The target is the YopX protein domain-containing protein from Weissella ceti, and the binder is a small designed protein of 69 residues.

Target sequence: MTKRDIKFRLWDGRRLRPWEEISMFHMYCFDADMTKKNDVWEQYTGTDDKNGIGIYENDILRQDILGRGYYYYVVEWYRGCFFLSRVGFSSRKAMFLEYEEDYNTEFEVIGNIHENKELLEV

Starting binder, the first template: SEEMVEEILERLRPYMESEEERERIREVLRERARRNPKAFNLMYAFAQNGVEPGVKNLLKYLRKVVAKR

Nobody has measured binding for any of these proteins; the structures and the effects described here were all computed by a structure prediction model.

Now, when it came to K38A together with S1D, binding to the target was predicted to get much worse, so the template was kept. Lys38, on the binder's third helix, had lain against the target's Phe8, Met34, Trp41, Gln43 and Trp77, hydrogen-bonded to the backbone of Trp41 and formed a salt bridge with Glu57. Alanine has neither the length nor the charge for those roles, which probably explains much of the loss. Residue 1 had no steady contact to lose. The mutant could not be placed reliably on the target.

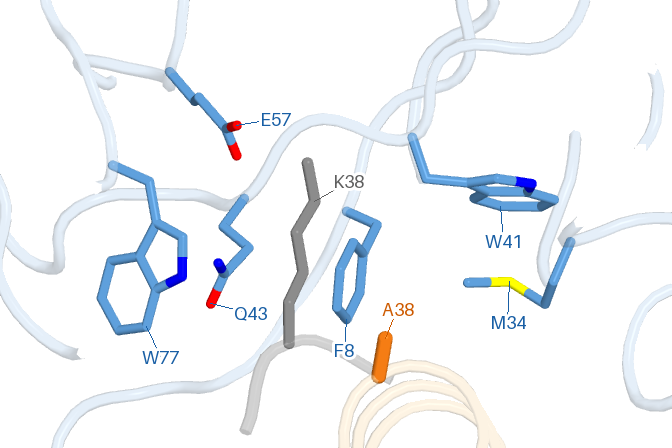
Close-up of K38A, with the binder's old side chain in gray, the new one in orange and target residues Phe8, Met34, Trp41, Gln43, Glu57 and Trp77 in blue. Only one of the repeated predictions is pictured each time, with dashes for its possible hydrogen bonds; the discussion ignores those that don't recur across predictions.

The pair Y61I and G54A was predicted to be roughly neutral for binding, and the template stayed. On the fourth helix, Tyr61 had rested on the target's Ala32, whereas Ile61 rested on Phe30. Ala54 touched His26 and Met27, where glycine had made only slight contact with His26, but nearby Pro53 lost its own contact with His26. The likely reading is that one set of modest nonpolar contacts was exchanged for another.

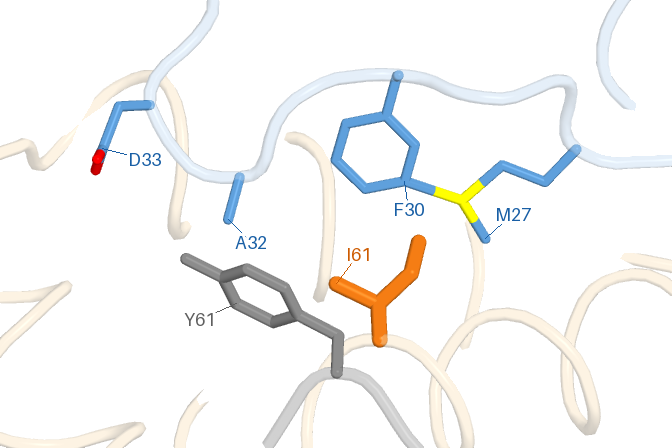
Close-up of Y61I, with target residues Met27, Phe30, Ala32 and Asp33.

Introduced into the template, L42T and P37I produced a large predicted loss in binding, and neither was kept. Leu42, on the third helix, had packed against the target's Phe8, Met34 and Trp41. Thr42 kept Phe8 and Trp41 and reached Phe30, but lost Met34. Ile37 gained a contact with Trp77, yet the whole pose shifted and Lys38 came away from Met34 and Trp41. A smaller, more polar threonine probably suits this greasy surface less well, though the pair cannot be separated.

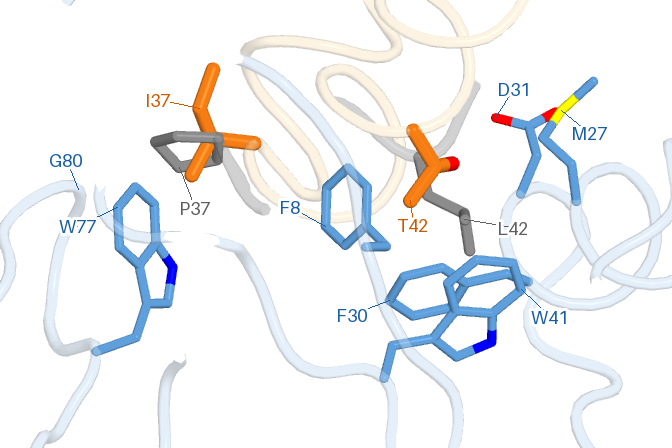
Close-up of L42T and P37I, with target residues Phe8, Met27, Phe30, Asp31, Trp41, Trp77 and Gly80.

Probably, A39L and E3A left the binder holding the target about as tightly as before, by the model's estimate, and the template did not change. Ala39, on the third helix, had only grazed the target's Ala32 and Met34; Leu39 packed on Phe30. Tyr44 gained a hydrogen bond to Arg4, while Lys38 lost Met34 and Tyr61 lost Ala32. Residue 3 sat at the margin before and after. Gains and losses may simply have offset each other.

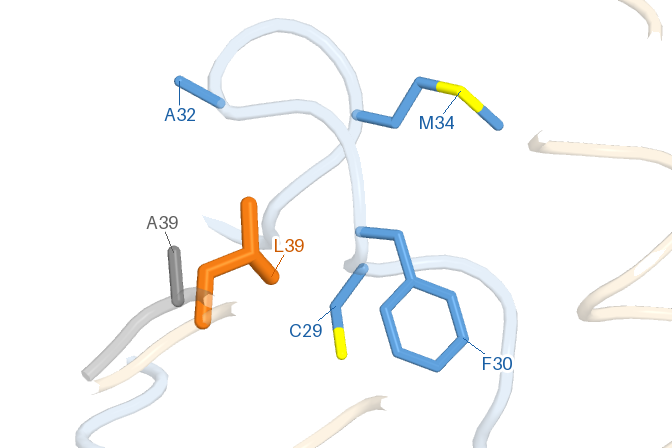
Close-up of A39L, with target residues Cys29, Phe30, Ala32 and Met34.

Swapping in K38P and L58I was predicted to leave a much weaker binder of the target, so the template remained. Lys38 again gave up its packing, its hydrogen bond and its salt bridge with Glu57. Proline carries no charge and tends to disrupt a helix, a probable reason for the loss. Leu58, on the fourth helix, had no steady contact with the target. No dependable pose emerged for the mutant.

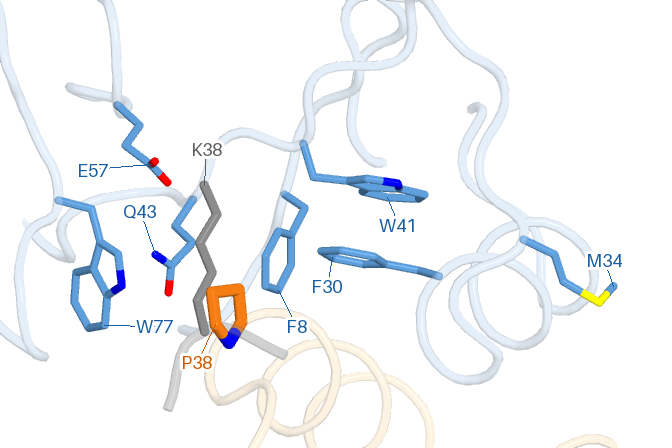
Close-up of K38P, with target residues Phe8, Phe30, Met34, Trp41, Gln43, Glu57 and Trp77.

Now, when it came to A39S and L58V, binding to the target was predicted to get better, and both replacements were carried into a new template. Ser39 formed a hydrogen bond to the backbone of the target's Ala32, which alanine's side chain could not do. Val58 packed on Phe30, where Leu58 had made no steady contact. Phe46 also reached His26, and Tyr61 reached Asp33. The added polar and nonpolar contacts plausibly worked together, but the model gives no way to divide the credit.

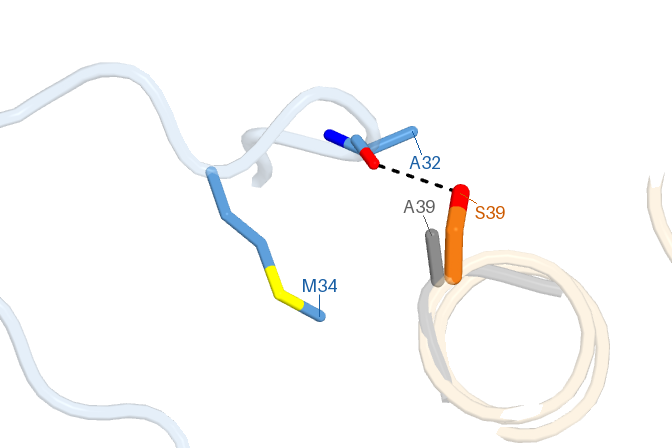
Close-up of A39S, with target residues Ala32 and Met34.

Tested in that template, L42I and P37A were predicted to be strongly unfavorable for binding, and were dropped. Ile42 still packed on the target's Phe8, Met34 and Trp41, as leucine had, and residue 37 stayed at the edge of Trp77. The listed contacts therefore do not explain the loss. Isoleucine's different shape may fit less well, but that is only a guess.

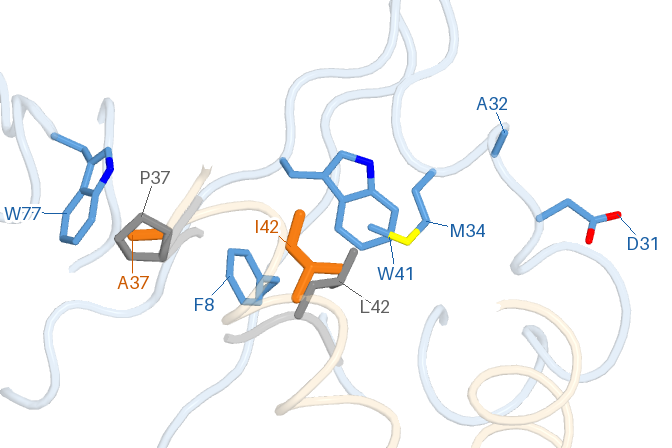
Close-up of L42I and P37A, with target residues Phe8, Asp31, Ala32, Met34, Trp41 and Trp77.

Introduced into the template, F46H and N41H produced a large predicted loss in binding, and the template stood. Both positions lie on the third helix. Phe46 had packed among the target's Trp19, Ile22, His26, Phe30 and Trp41, while Asn41 touched Ile6 and Phe8 and hydrogen-bonded to Gln43. Histidine is aromatic but more polar than phenylalanine, so it was probably a poorer match for that mostly nonpolar cluster. The model found no trustworthy pose.

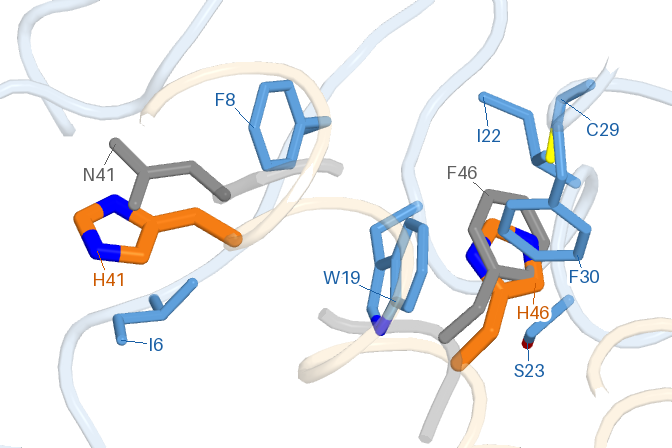
Close-up of F46H and N41H, with target residues Ile6, Phe8, Trp19, Ile22, Ser23, Cys29 and Phe30.

Probably, N57T and Q48M left the binder holding the target more tightly, according to the prediction, and both joined the template. On the fourth helix, Asn57 had hydrogen-bonded to the target's His26. Thr57 kept that bond and also packed on His26 and Phe30, perhaps because its methyl group adds a nonpolar face. Asn49 gained a hydrogen bond to the backbone of Arg4, while Pro53 lost His26. Residue 48 had no steady contact before or after, so its share is unclear.

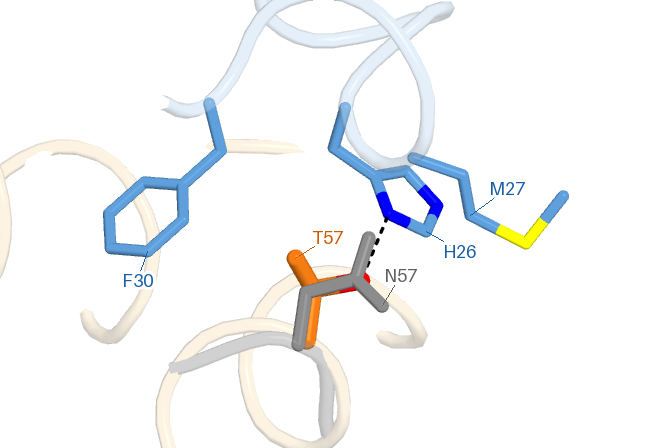
Close-up of N57T, with target residues His26, Met27 and Phe30.

Swapping in F46I and T57I was predicted to leave a much weaker binder of the target, and the template was retained. Ile46 touched only Met27 and Phe30, losing phenylalanine's contacts with Trp19, Ile22, His26 and Trp41. Ile57 packed on Met27 but gave up the hydrogen bond to His26, which its side chain cannot form. Asn49 and Val58 lost contacts too. Losing the aromatic ring and the hydroxyl probably both hurt, in unknown proportion.

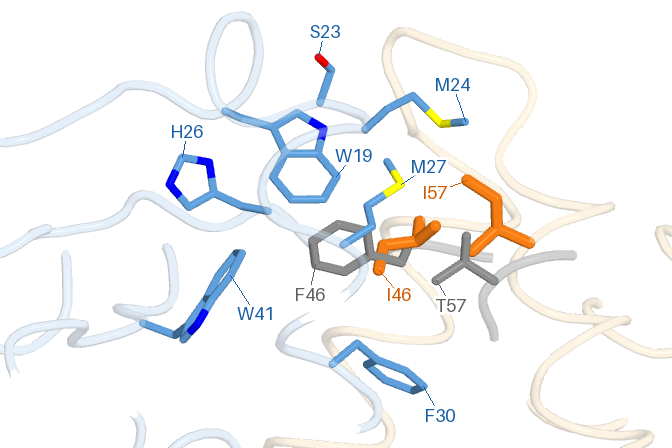
Close-up of F46I and T57I, with target residues Trp19, Ser23, Met24, His26, Met27, Phe30 and Trp41.

Now, when it came to L42V and A45I, binding to the target was predicted to get much worse, and the template was unchanged. Leu42 had covered the target's Phe8, Met34 and Trp41, and Ala45, one turn along the third helix, had nestled against Ile6, Phe8 and Trp19. One replacement shortened a side chain and the other enlarged one, so a poorer fit at either place may be to blame. The mutant had no reliable pose.

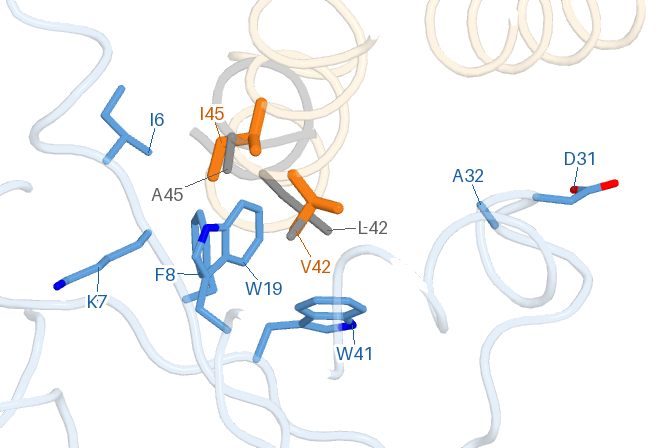
Close-up of L42V and A45I, with target residues Ile6, Lys7, Phe8, Trp19, Asp31, Ala32 and Trp41.

The pair G54Q and R32K was predicted to be strongly unfavorable for binding, and was not kept. Gln54 packed on the target's Ser23 and hydrogen-bonded to the backbone of Ile22, Ser23 and His26. Lys32, on the second helix, kept its positive charge but lost arginine's salt bridge with Asp33. Ser39 lost its hydrogen bond to Ala32, and Phe46 lost His26. The new bonds apparently did not make up for what was lost elsewhere.

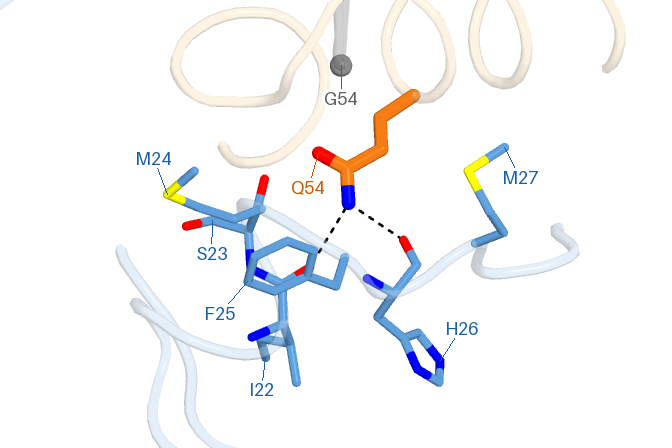
Close-up of G54Q, with target residues Ile22, Ser23, Met24, Phe25, His26 and Met27.

Introduced into the template, L42M and G54T produced a large predicted loss in binding, and the template held. Met42 kept the target's Phe8 and Trp41 but lost Met34, and Lys38 lost both Met34 and Trp41. Thr54 packed on His26, while Arg32 lost its salt bridge with Asp33. Methionine is nonpolar like leucine but more flexible, so it may have filled the site less well; the contribution of Thr54 is unknown.

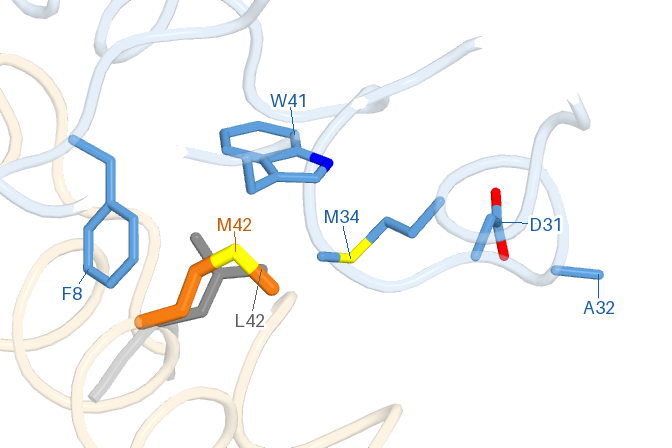
Close-up of L42M, with target residues Phe8, Asp31, Ala32, Met34 and Trp41.

Probably, F46K and N49D left the binder holding the target much less tightly, as modelled, and the template was kept. Lys46 retained Phe30 and touched Met27, but lost Trp19, Ile22, His26 and Trp41. Asn49 had hydrogen-bonded to the backbone of Arg4 and Ile6, and its own backbone had bonded to Trp19; Asp49 had a single hydrogen bond, to Ser23. A charged lysine is likely a poor stand-in for phenylalanine among nonpolar side chains.

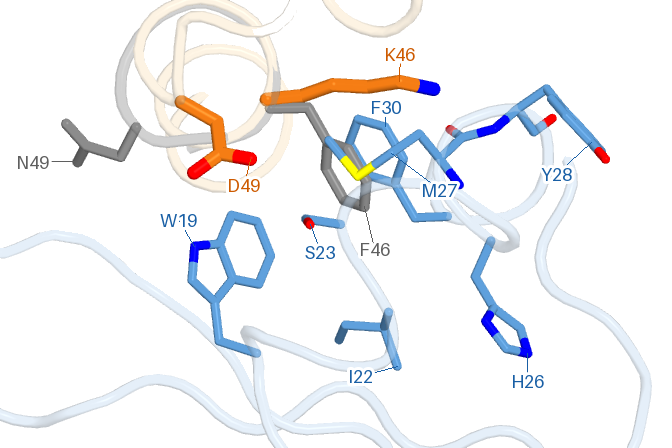
Close-up of F46K and N49D, with target residues Trp19, Ile22, Ser23, His26, Met27, Tyr28 and Phe30.

Swapping in A45R and S39D was predicted to leave a much weaker binder of the target, so neither replacement was adopted. Ala45 had packed on the target's Ile6, Phe8 and Trp19, and Ser39 had hydrogen-bonded to the backbone of Ala32. Arginine is far larger than alanine and charged, so it was probably hard to accommodate there. No pose could be trusted, and the effect of Asp39 cannot be isolated.

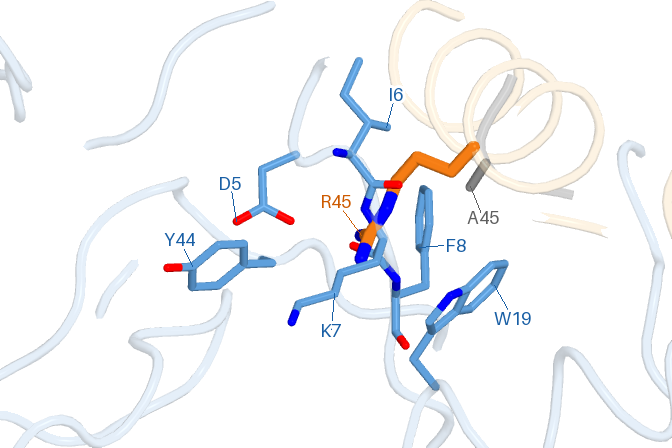
Close-up of A45R, laid onto the earlier design's pose, with target residues Asp5, Ile6, Lys7, Phe8, Trp19 and Tyr44.

Now, when it came to V51T and V58T, binding to the target was predicted to get much worse, and the template stayed. Val51, in the loop before the fourth helix, had packed on the target's Met24, and Val58 on Phe30. Both threonines made only marginal contact, with Ser23 and Cys29 respectively. Threonine is close to valine in size but more polar, which probably suits these nonpolar neighbors less.

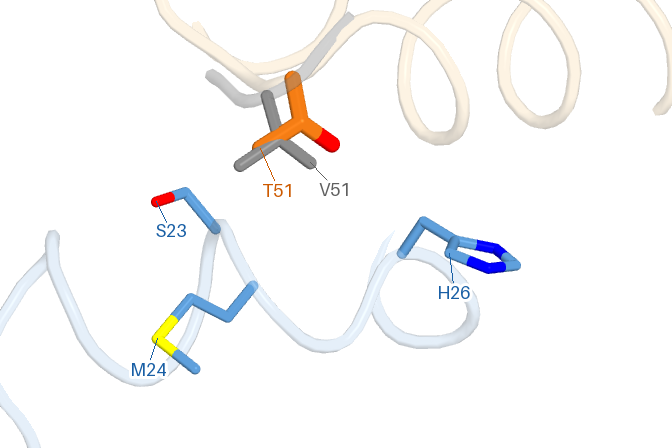
Close-up of V51T, with target residues Ser23, Met24 and His26.

The best design overall was therefore the template carrying A39S, L58V, Q48M and N57T, predicted to bind far better than the starting binder.

Final binder: SEEMVEEILERLRPYMESEEERERIREVLRERARRNPKSFNLMYAFAMNGVEPGVKTVLKYLRKVVAKR

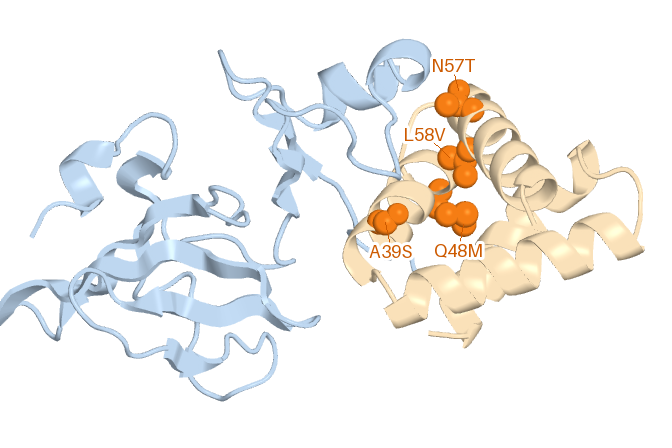
The whole final complex, with the target in pale blue, the binder in pale orange and the side chains that differ from the start shown as orange spheres.

For this target, the predictions favor a third helix that carries most of the interface. Position 38 wants a long, positively charged side chain that can lie along Trp41 and Trp77 and reach Glu57; neither alanine nor proline served. Position 42 favors leucine over the threonine, isoleucine, valine and methionine tried, although each came with a second replacement. Position 46 wants phenylalanine for its largely nonpolar pocket, since histidine, isoleucine and lysine all appeared in losing pairs. Position 45 seems to want something small, and position 39 a small side chain able to hydrogen-bond to Ala32. Asparagine looks best left at 41 and 49, and arginine at 32, where it can pair with Asp33, though those tests were also paired. On the fourth helix, threonine at 57 combines a hydrogen bond to His26 with packing, and valine at 58 suits Phe30; valine also seems preferable to threonine at 51. The things to avoid are charge or extra polarity against the target's nonpolar patches, bulk at position 45, and any trade of the contacts around Lys38 and Phe46 for new ones at the edge.